User: The target is a bacterial Rrf2 family transcriptional regulator.

Target sequence: MMEFSRQADYAVRAIVELSHRPEGELLHSSEIACNQDIPERYLPTIIRTLARAGIIRTFRGSHGGVSLTNPPADITLREVVEAIDGPLLMNRCQLQPGECRRDNGDKCDIHDFWENLAQDILNELEGVDFSELANAVSL

Starting minibinder sequence: HHRRRTIAAILQLLFRLMRIIDRYEPAPSKSDDHGSEIRFAFNMLRNYLYDLFDRLIAMARRSSQ

Structure prediction before any mutation:
């Protein structure tokens, strides 16, 4: 079932926190959790997932931490949400690759409806970046 | 100053997504299997967006305290 998860919420907060820092600055995950009121039990999974998606980098060691891979202005809300929750706009055909409706020239109204709606929503989420979101929490 | 701009950006996103939801909302239909599947898909996407809205608004309100 598709839903906006607590992990996606916390991931958005984590990227906002990193976006407030000078580019390239490393933050320890505990700092992120403290500053954004993220329960520490969620951080290992969120950080691993964001790193696998290439949104953040992790560095081990006593001087390690987490940093953004790209500037906040180049990170979109779509990227972060889909990294955590998966493809935002899957339809039944995408969830069942071998069960896609029979190809009758691919004139399925359900497929076209889903694609058109999905594309319009994705365009809006791609239009919001973390430079804009991070300014909301500027002190 | 910057706080007001970010709140406005979130509200603009909300308004644009609500217009998309209104544009795509299916007509009521009880007899068409395609209508049933389209309404199910629409409801799934609408509910996801409402959850997203709630969280973005909550985040903006926390920062404006």
């Amino acid at each position: 079932m598709m839903e906006f998860s607590r992990q996606a919420d916390y991931a958005v907060r984590a990227i906002v926190e990193l976006s407030h820092r000078p580019e390239g600055e490393l933050l320890h995950s505990s700092e992120i959790a403290c500053n954004q009121d993220i329960p520490e039990r969620y951080l290992p999974t969120i950080i691993r997932t964001l790193a696998r998606a290439g949104i953040i980098r992790t560095f081990r060691g006593s001087h390690g931490g987490v940093s953004l891979t790209n500037p906040p202005a180049d990170i979109t809300l779509r990227e972060v949400v889909e990294a955590i929750d998966g493809p935002l706009l899957m339809n039944r055909c995408q969830l069942q690759p071998g069960e896609c409706r029979r190809d009758n020239g691919d004139k399925c109204d359900i497929h076209d409806f889903w694609e058109n709606l999905a594309q319009d929503i994705l365009n809006e989420l791609e239009g919001v970046d973390f430079s804009e979101l991070a300014n909301a929490v500027s002190l | 100053h910057h706080r007001r701009r970010t709140i406005a950006a979130i509200l603009q996103l909300l308004f644009r997504l609500m217009r998309i939801i209104d544009r795509y909302e299916p007509a009521p239909s009880k007899s068409d299997d395609h209508g049933s599947e389209i309404r199910f898909a629409f409801n799934m996407l609408r509910n996801y967006l409402y959850d997203l809205f709630d969280r973005l608004i909550a985040m903006a309100r926390r920062s404006s305290q």

Advisor: All structures and binding outcomes here are computed predictions, not measurements.

User: In the first round, is the binder variant I20L+Y48R predicted to be the better binder?

Advisor: No, it is predicted to be far worse, so the starting design remains the baseline. Binder I20 rests against target D120 and I121, and binder Y48 against target M2, E3, F4 and L88. The variant cannot be placed reliably. Trading an aromatic ring for a charge at a largely nonpolar patch may be costly, but I20L could also contribute.

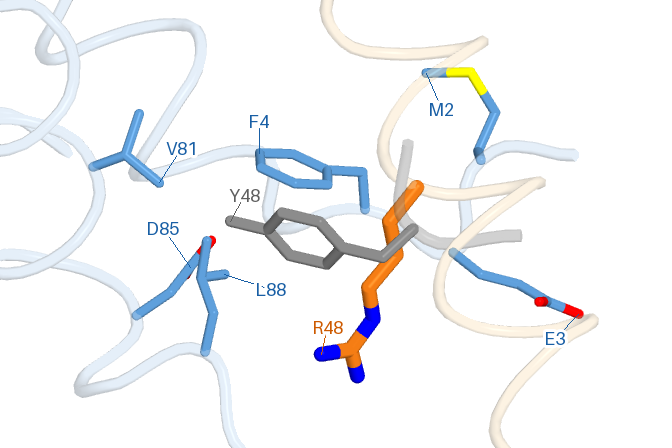
Y48R beside target M2, E3, F4 and L88, with the old side chain gray, the new one orange and target residues blue. Here and below, any dashes link polar atoms that lie close in one sampled model; the text follows the consensus of the predictions, so the two can differ.

User: Does R3H+Y48V show enhanced predicted affinity over the baseline?

Advisor: No, predicted affinity is greatly diminished. Binder R3 only grazes target A136, so the likelier cause is valine failing to cover the target patch around M2 and F4 as tyrosine does. Again, no dependable binding arrangement emerges.

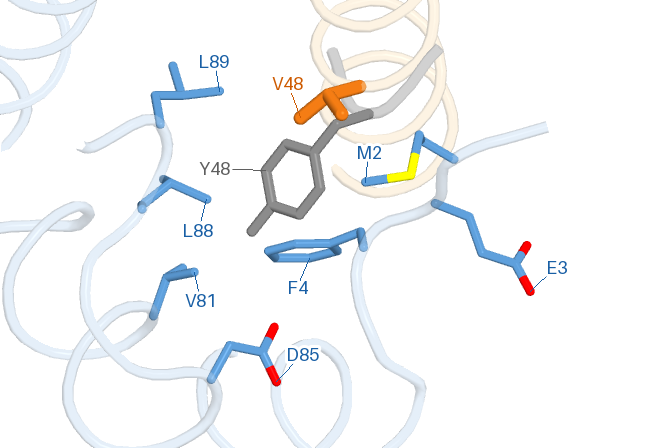
Y48V with target M2, E3, F4 and L88.

User: Is R55S+A60V likely to harm binding?

Advisor: No, it is predicted to help, and becomes the baseline. Binder R55 forms a salt bridge with target D9 but sits near the positive target R6. Serine hydrogen-bonds to D9 and still touches target F4, plausibly relieving repulsion. Binder V60 adds a light touch on target A136 and V137, so the credit cannot be assigned to either alone.

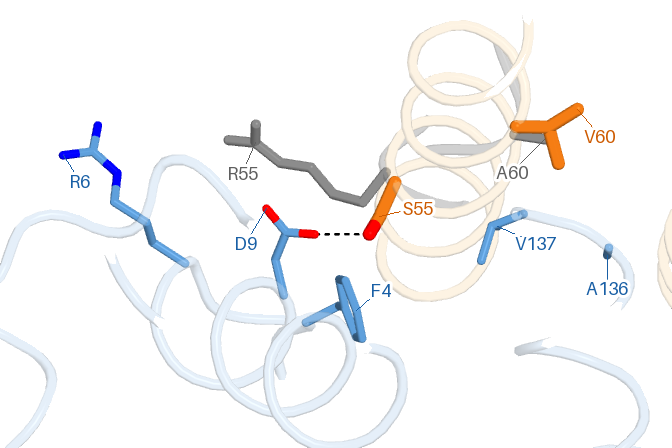
R55S+A60V with target F4, R6, D9, A136 and V137.

User: How is T6W+R62Y expected to fare against this baseline?

Advisor: It fares worse. Binder T6 lies against target E132, N135 and A136, and tryptophan loses the E132 contact. Binder Y62 removes a like charge near target R13, but also gives up arginine's packing there and finds no steady partner. Either loss might matter.

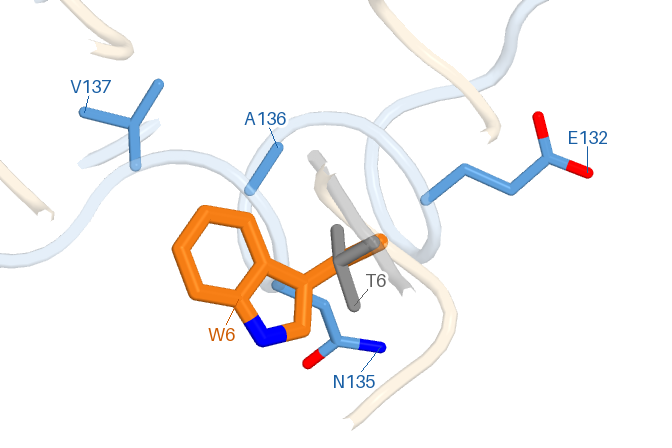
T6W with target E132, N135 and A136.

User: Is T6L+L49I predicted to bind better?

Advisor: No, it is predicted to be comparable, and is not kept. Binder L6 retains only target A136 among threonine's partners, and binder I49 loosens its contact with target I121. New packing elsewhere, including binder F42 against target W114 and L117, may compensate.

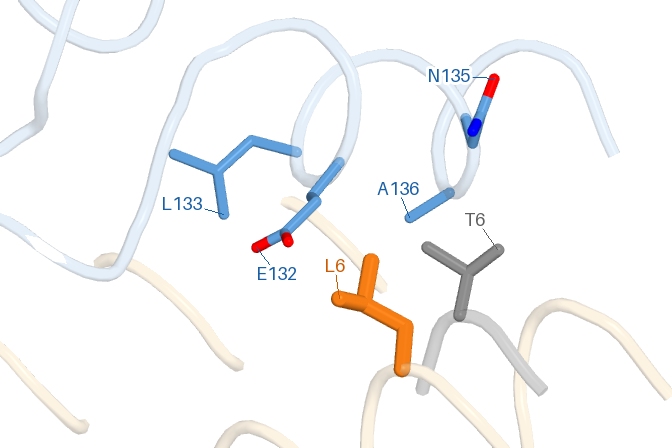
T6L with target E132, L133, N135 and A136.

User: Does I20M+I38V enhance the computed affinity?

Advisor: No, computed affinity falls sharply, and the binder has no trustworthy placement. In the baseline, binder I20 meets target D120 and I121, while binder I38 meets target F113. Both replacements remain hydrophobic, suggesting that shape or reach matters at one or both sites.

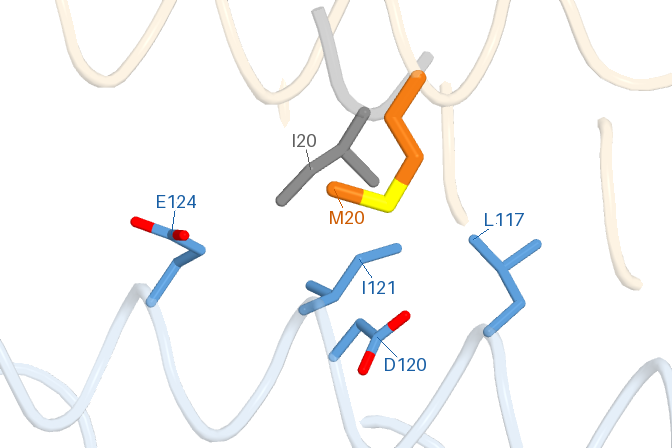
I20M with target L117, D120, I121 and E124.

User: Is I38G+V60I likely to be harmful?

Advisor: Yes, it is predicted to be very harmful. Binder I60 sits more firmly on target A136, but binder G38 loses target F113 and only brushes target W114. Binder F42 loses F113 too. Glycine has no side chain to pack and tends to destabilize helices, making it the likelier cause.

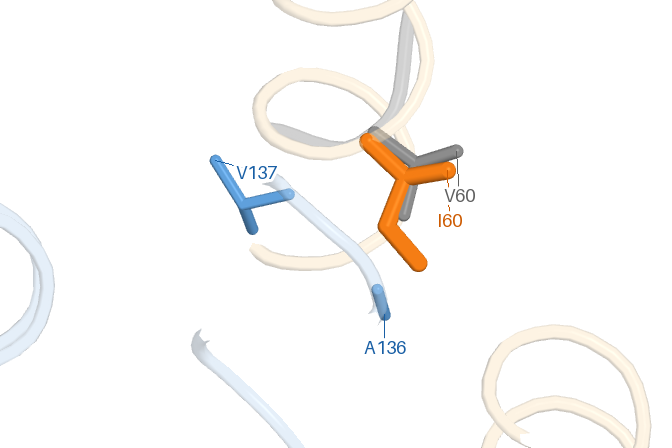
V60I with target A136 and V137.

User: Briefly, how does L13Q+R16E fare in the predictions?

Advisor: It fares worse. Binder L13 leans on target E124 and V128, and binder R16 forms a salt bridge with E124. Glutamine only skims that surface, glutamate has no stable contact, and the binder shifts. Placing a negative charge near E124 plausibly adds repulsion to the lost packing.

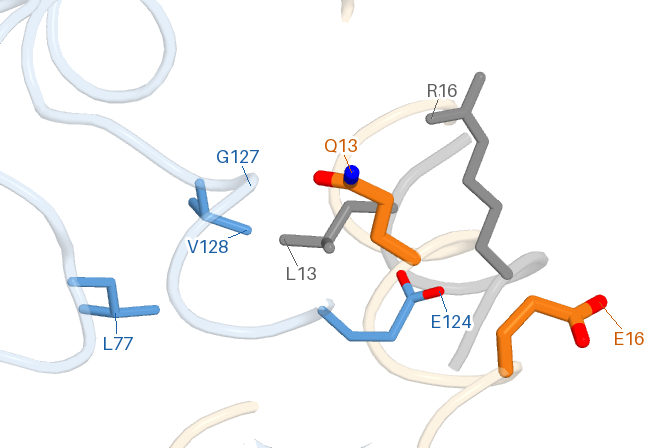
L13Q+R16E with target E124, G127 and V128.

User: Is Y24W+L45M predicted to be the better binder?

Advisor: No, the prediction is comparable, so the baseline stays. Like tyrosine, binder W24 covers target F113, N116 and L117 and hydrogen-bonds to target D120, though the bond to the N116 backbone goes. Binder M45 keeps leucine's target partners L88, W114, L117 and I121, adding M2 and A118. Similar chemistry appears to do a similar job.

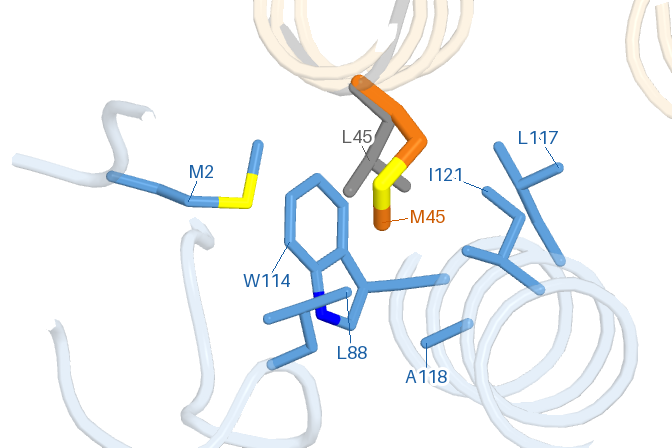
L45M with target M2, L88, W114, L117, A118 and I121.

User: Does F40R show enhanced modelled affinity?

Advisor: Yes, modelled affinity is enhanced, and F40R joins the baseline. Binder F40, on the second helix, has no steady target contact, whereas arginine lightly touches target Q94. Binder L45 also picks up target M2. A flexible, charged side chain may suit this polar edge better than a hydrophobic ring, although such modest contacts explain the gain only partly.

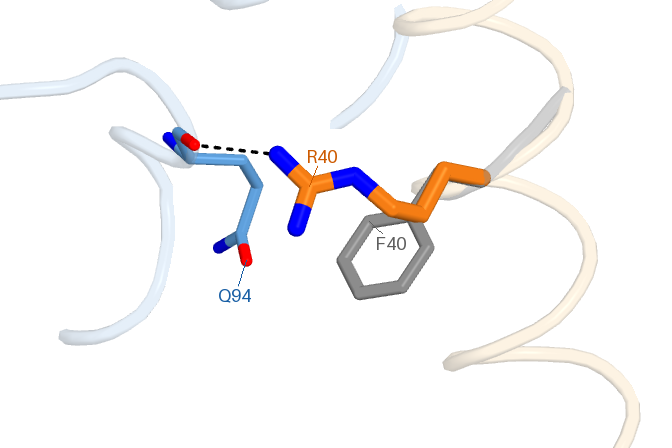
F40R with target Q94.

User: Is S63A likely to hurt binding?

Advisor: No, it is predicted to be neutral, and is not carried forward. Serine and alanine both rest on target V137, so the hydroxyl near the binder's C-terminus seems dispensable.

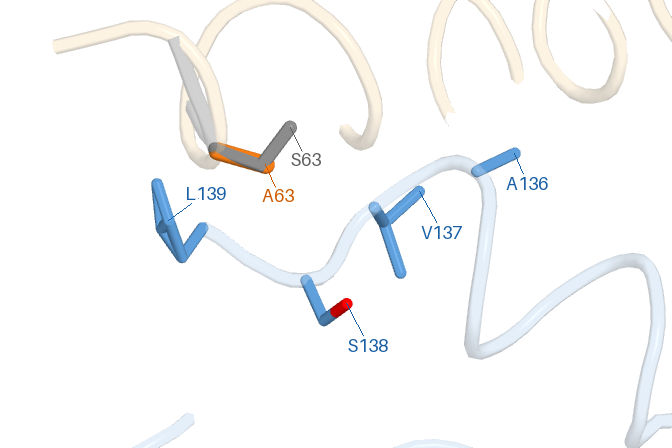
S63A with target A136, V137 and S138.

User: How does R16F+M44R compare with the baseline?

Advisor: It is predicted to fare far worse, with no reliable bound structure. Phenylalanine cannot reproduce binder R16's salt bridge to target E124, and arginine puts a charge where binder M44 nestles against target Q94 and W114. Either substitution could be responsible.

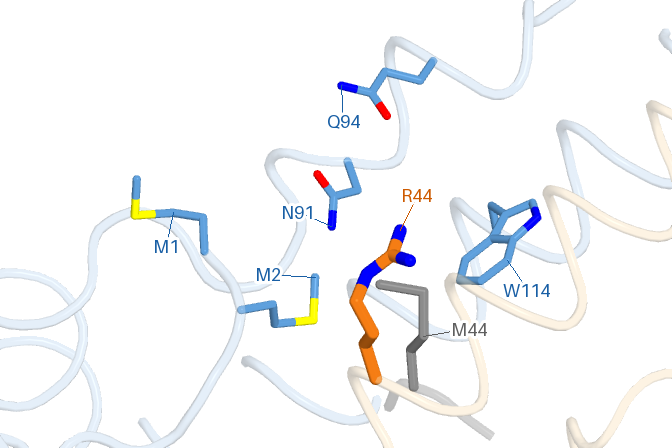
M44R with target M2, Q94 and W114.

User: Is F42Y+L56V predicted to bind better?

Advisor: No, it is predicted to be much worse. Binder residue 42 contacts target F113 with either ring, and binder residue 56 just grazes target L133 before and after. Elsewhere, some contacts appear while others go, including binder I10 on target A136. These changes do not readily explain so large a drop.

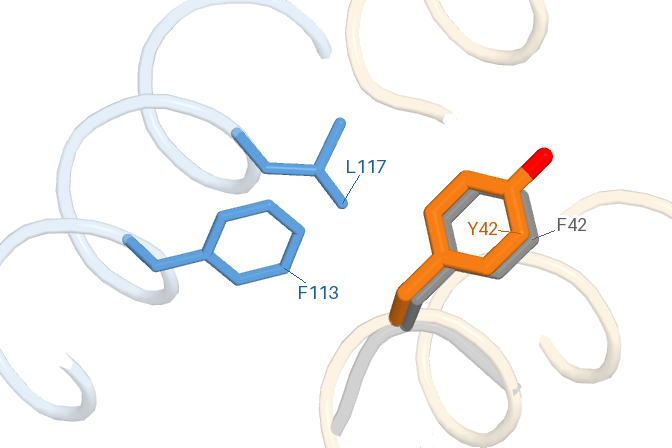
F42Y with target F113 and L117.

User: Does T6S+L17F raise the predicted affinity?

Advisor: No, predicted affinity is diminished. Binder S6 hydrogen-bonds to the target backbone at N135 and A136 but loses threonine's packing on target E132 and N135. Binder F17 keeps leucine's contacts with target I121 and E124 and adds L125. The ring may fit less well, or serine may be too small; the contacts do not settle it.

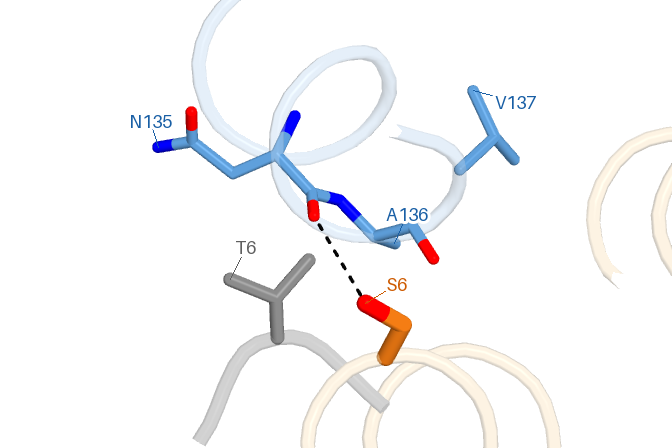
T6S with target N135, A136 and V137, the old binder laid onto the new pose.

User: Is L17P+R40Q likely to be harmful?

Advisor: Yes, severe harm is predicted. Binder P17 loses target I121, binder Q40 loses arginine's light touch on target Q94, and the binder moves. Proline lacks the backbone hydrogen-bond donor a helix needs and probably distorts the first helix, while removing R40 may add to the cost.

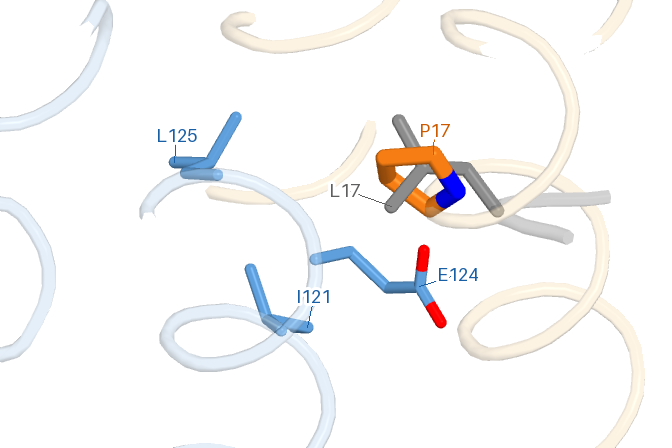
L17P with target I121, E124 and L125.

User: How is L45V+S55A expected to fare?

Advisor: About equally, so the baseline is unchanged. Binder V45 loses target L88 but still reaches target M2, W114, L117 and I121. Binder A55 stays against target F4 and D9 without serine's hydrogen bond. This suggests that any earlier benefit at 55 owes more to removing arginine than to that bond.

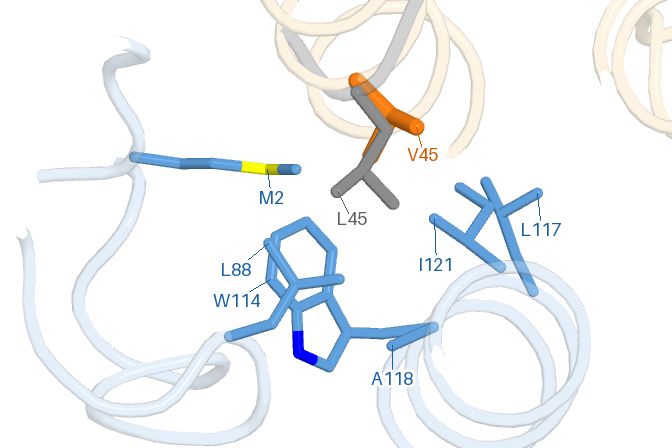
L45V with target M2, L88, W114, L117 and I121.

User: Is L45R+L52N predicted to be the better binder?

Advisor: No, it is predicted to be far worse, and no convincing complex emerges. Binder L45 occupies the hydrophobic target patch around W114, L117 and I121, and binder L52 lies on target F4. Burying charged or polar groups there probably strips them of water with little in return.

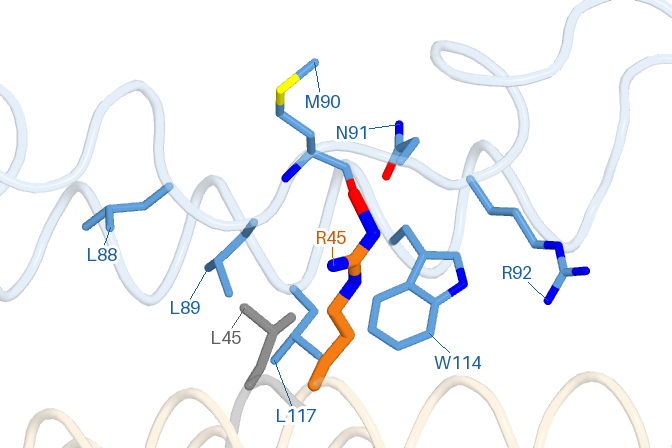
L45R with target L88, R92, W114 and L117.

User: Does I38K+A41L show enhanced computed affinity?

Advisor: Yes, computed affinity is enhanced, and this becomes the baseline. Binder K38 gives up isoleucine's contact with target I110, but keeps target F113 and adds a salt bridge to target D109. Binder L41 meets target R92 and W114, where alanine meets F113 and W114. Binder E37 also gains target C93 and Q94. Lysine's long chain may supply both packing and charge pairing, though neither substitution is tested alone.

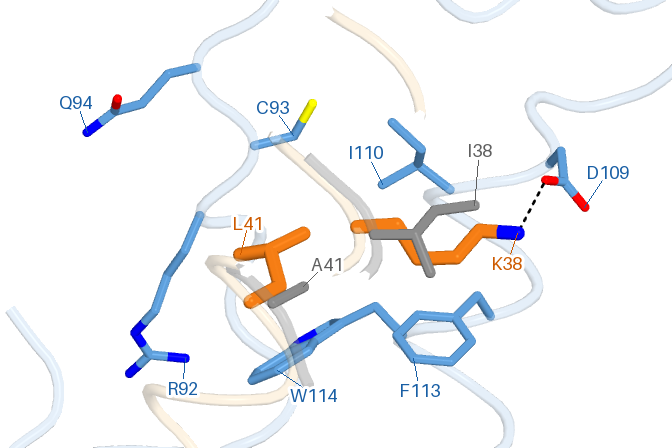
I38K+A41L with target R92, D109, I110, F113 and W114.

User: Which design is best overall?

Advisor: The one carrying I38K+F40R+A41L+R55S+A60V, which is predicted to bind far better than the start and has a confidently modelled interface.

Its sequence is: HHRRRTIAAILQLLFRLMRIIDRYEPAPSKSDDHGSEKRRLFNMLRNYLYDLFDSLIAMVRRSSQ

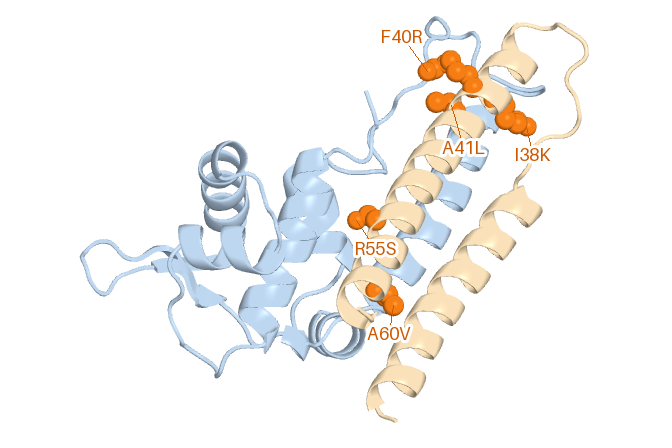
The final complex, with the target pale blue, the binder pale orange and side chains that differ from the start as orange spheres.

User: What does this target want from a binder?

Advisor: The predictions favor a hydrophobic face spanning both helices. Binder L17, I20, F42, L45 and L49 cover the target helix bearing F113, W114, L117 and I121, with an aromatic hydrogen-bond donor at binder 24 reaching target D120. Binder Y48 and L52 cover target F4. Binder position 45 appears to accept leucine, methionine or valine.

Around that face, they favor side chains matched to polar neighbors: binder K38 by target D109, binder R16 by target E124, binder R40 by target Q94, and a small residue at binder 55 near target R6 and D9. Leucine at binder 41 is favored together with K38.

They disfavor arginine at binder 44, 45 or 48, loss of the ring at 48, glycine at 38 and proline at 17. Even conservative substitutions at 20 and 42 warrant caution. These warnings all come from paired substitutions, so blame on any single position remains an inference.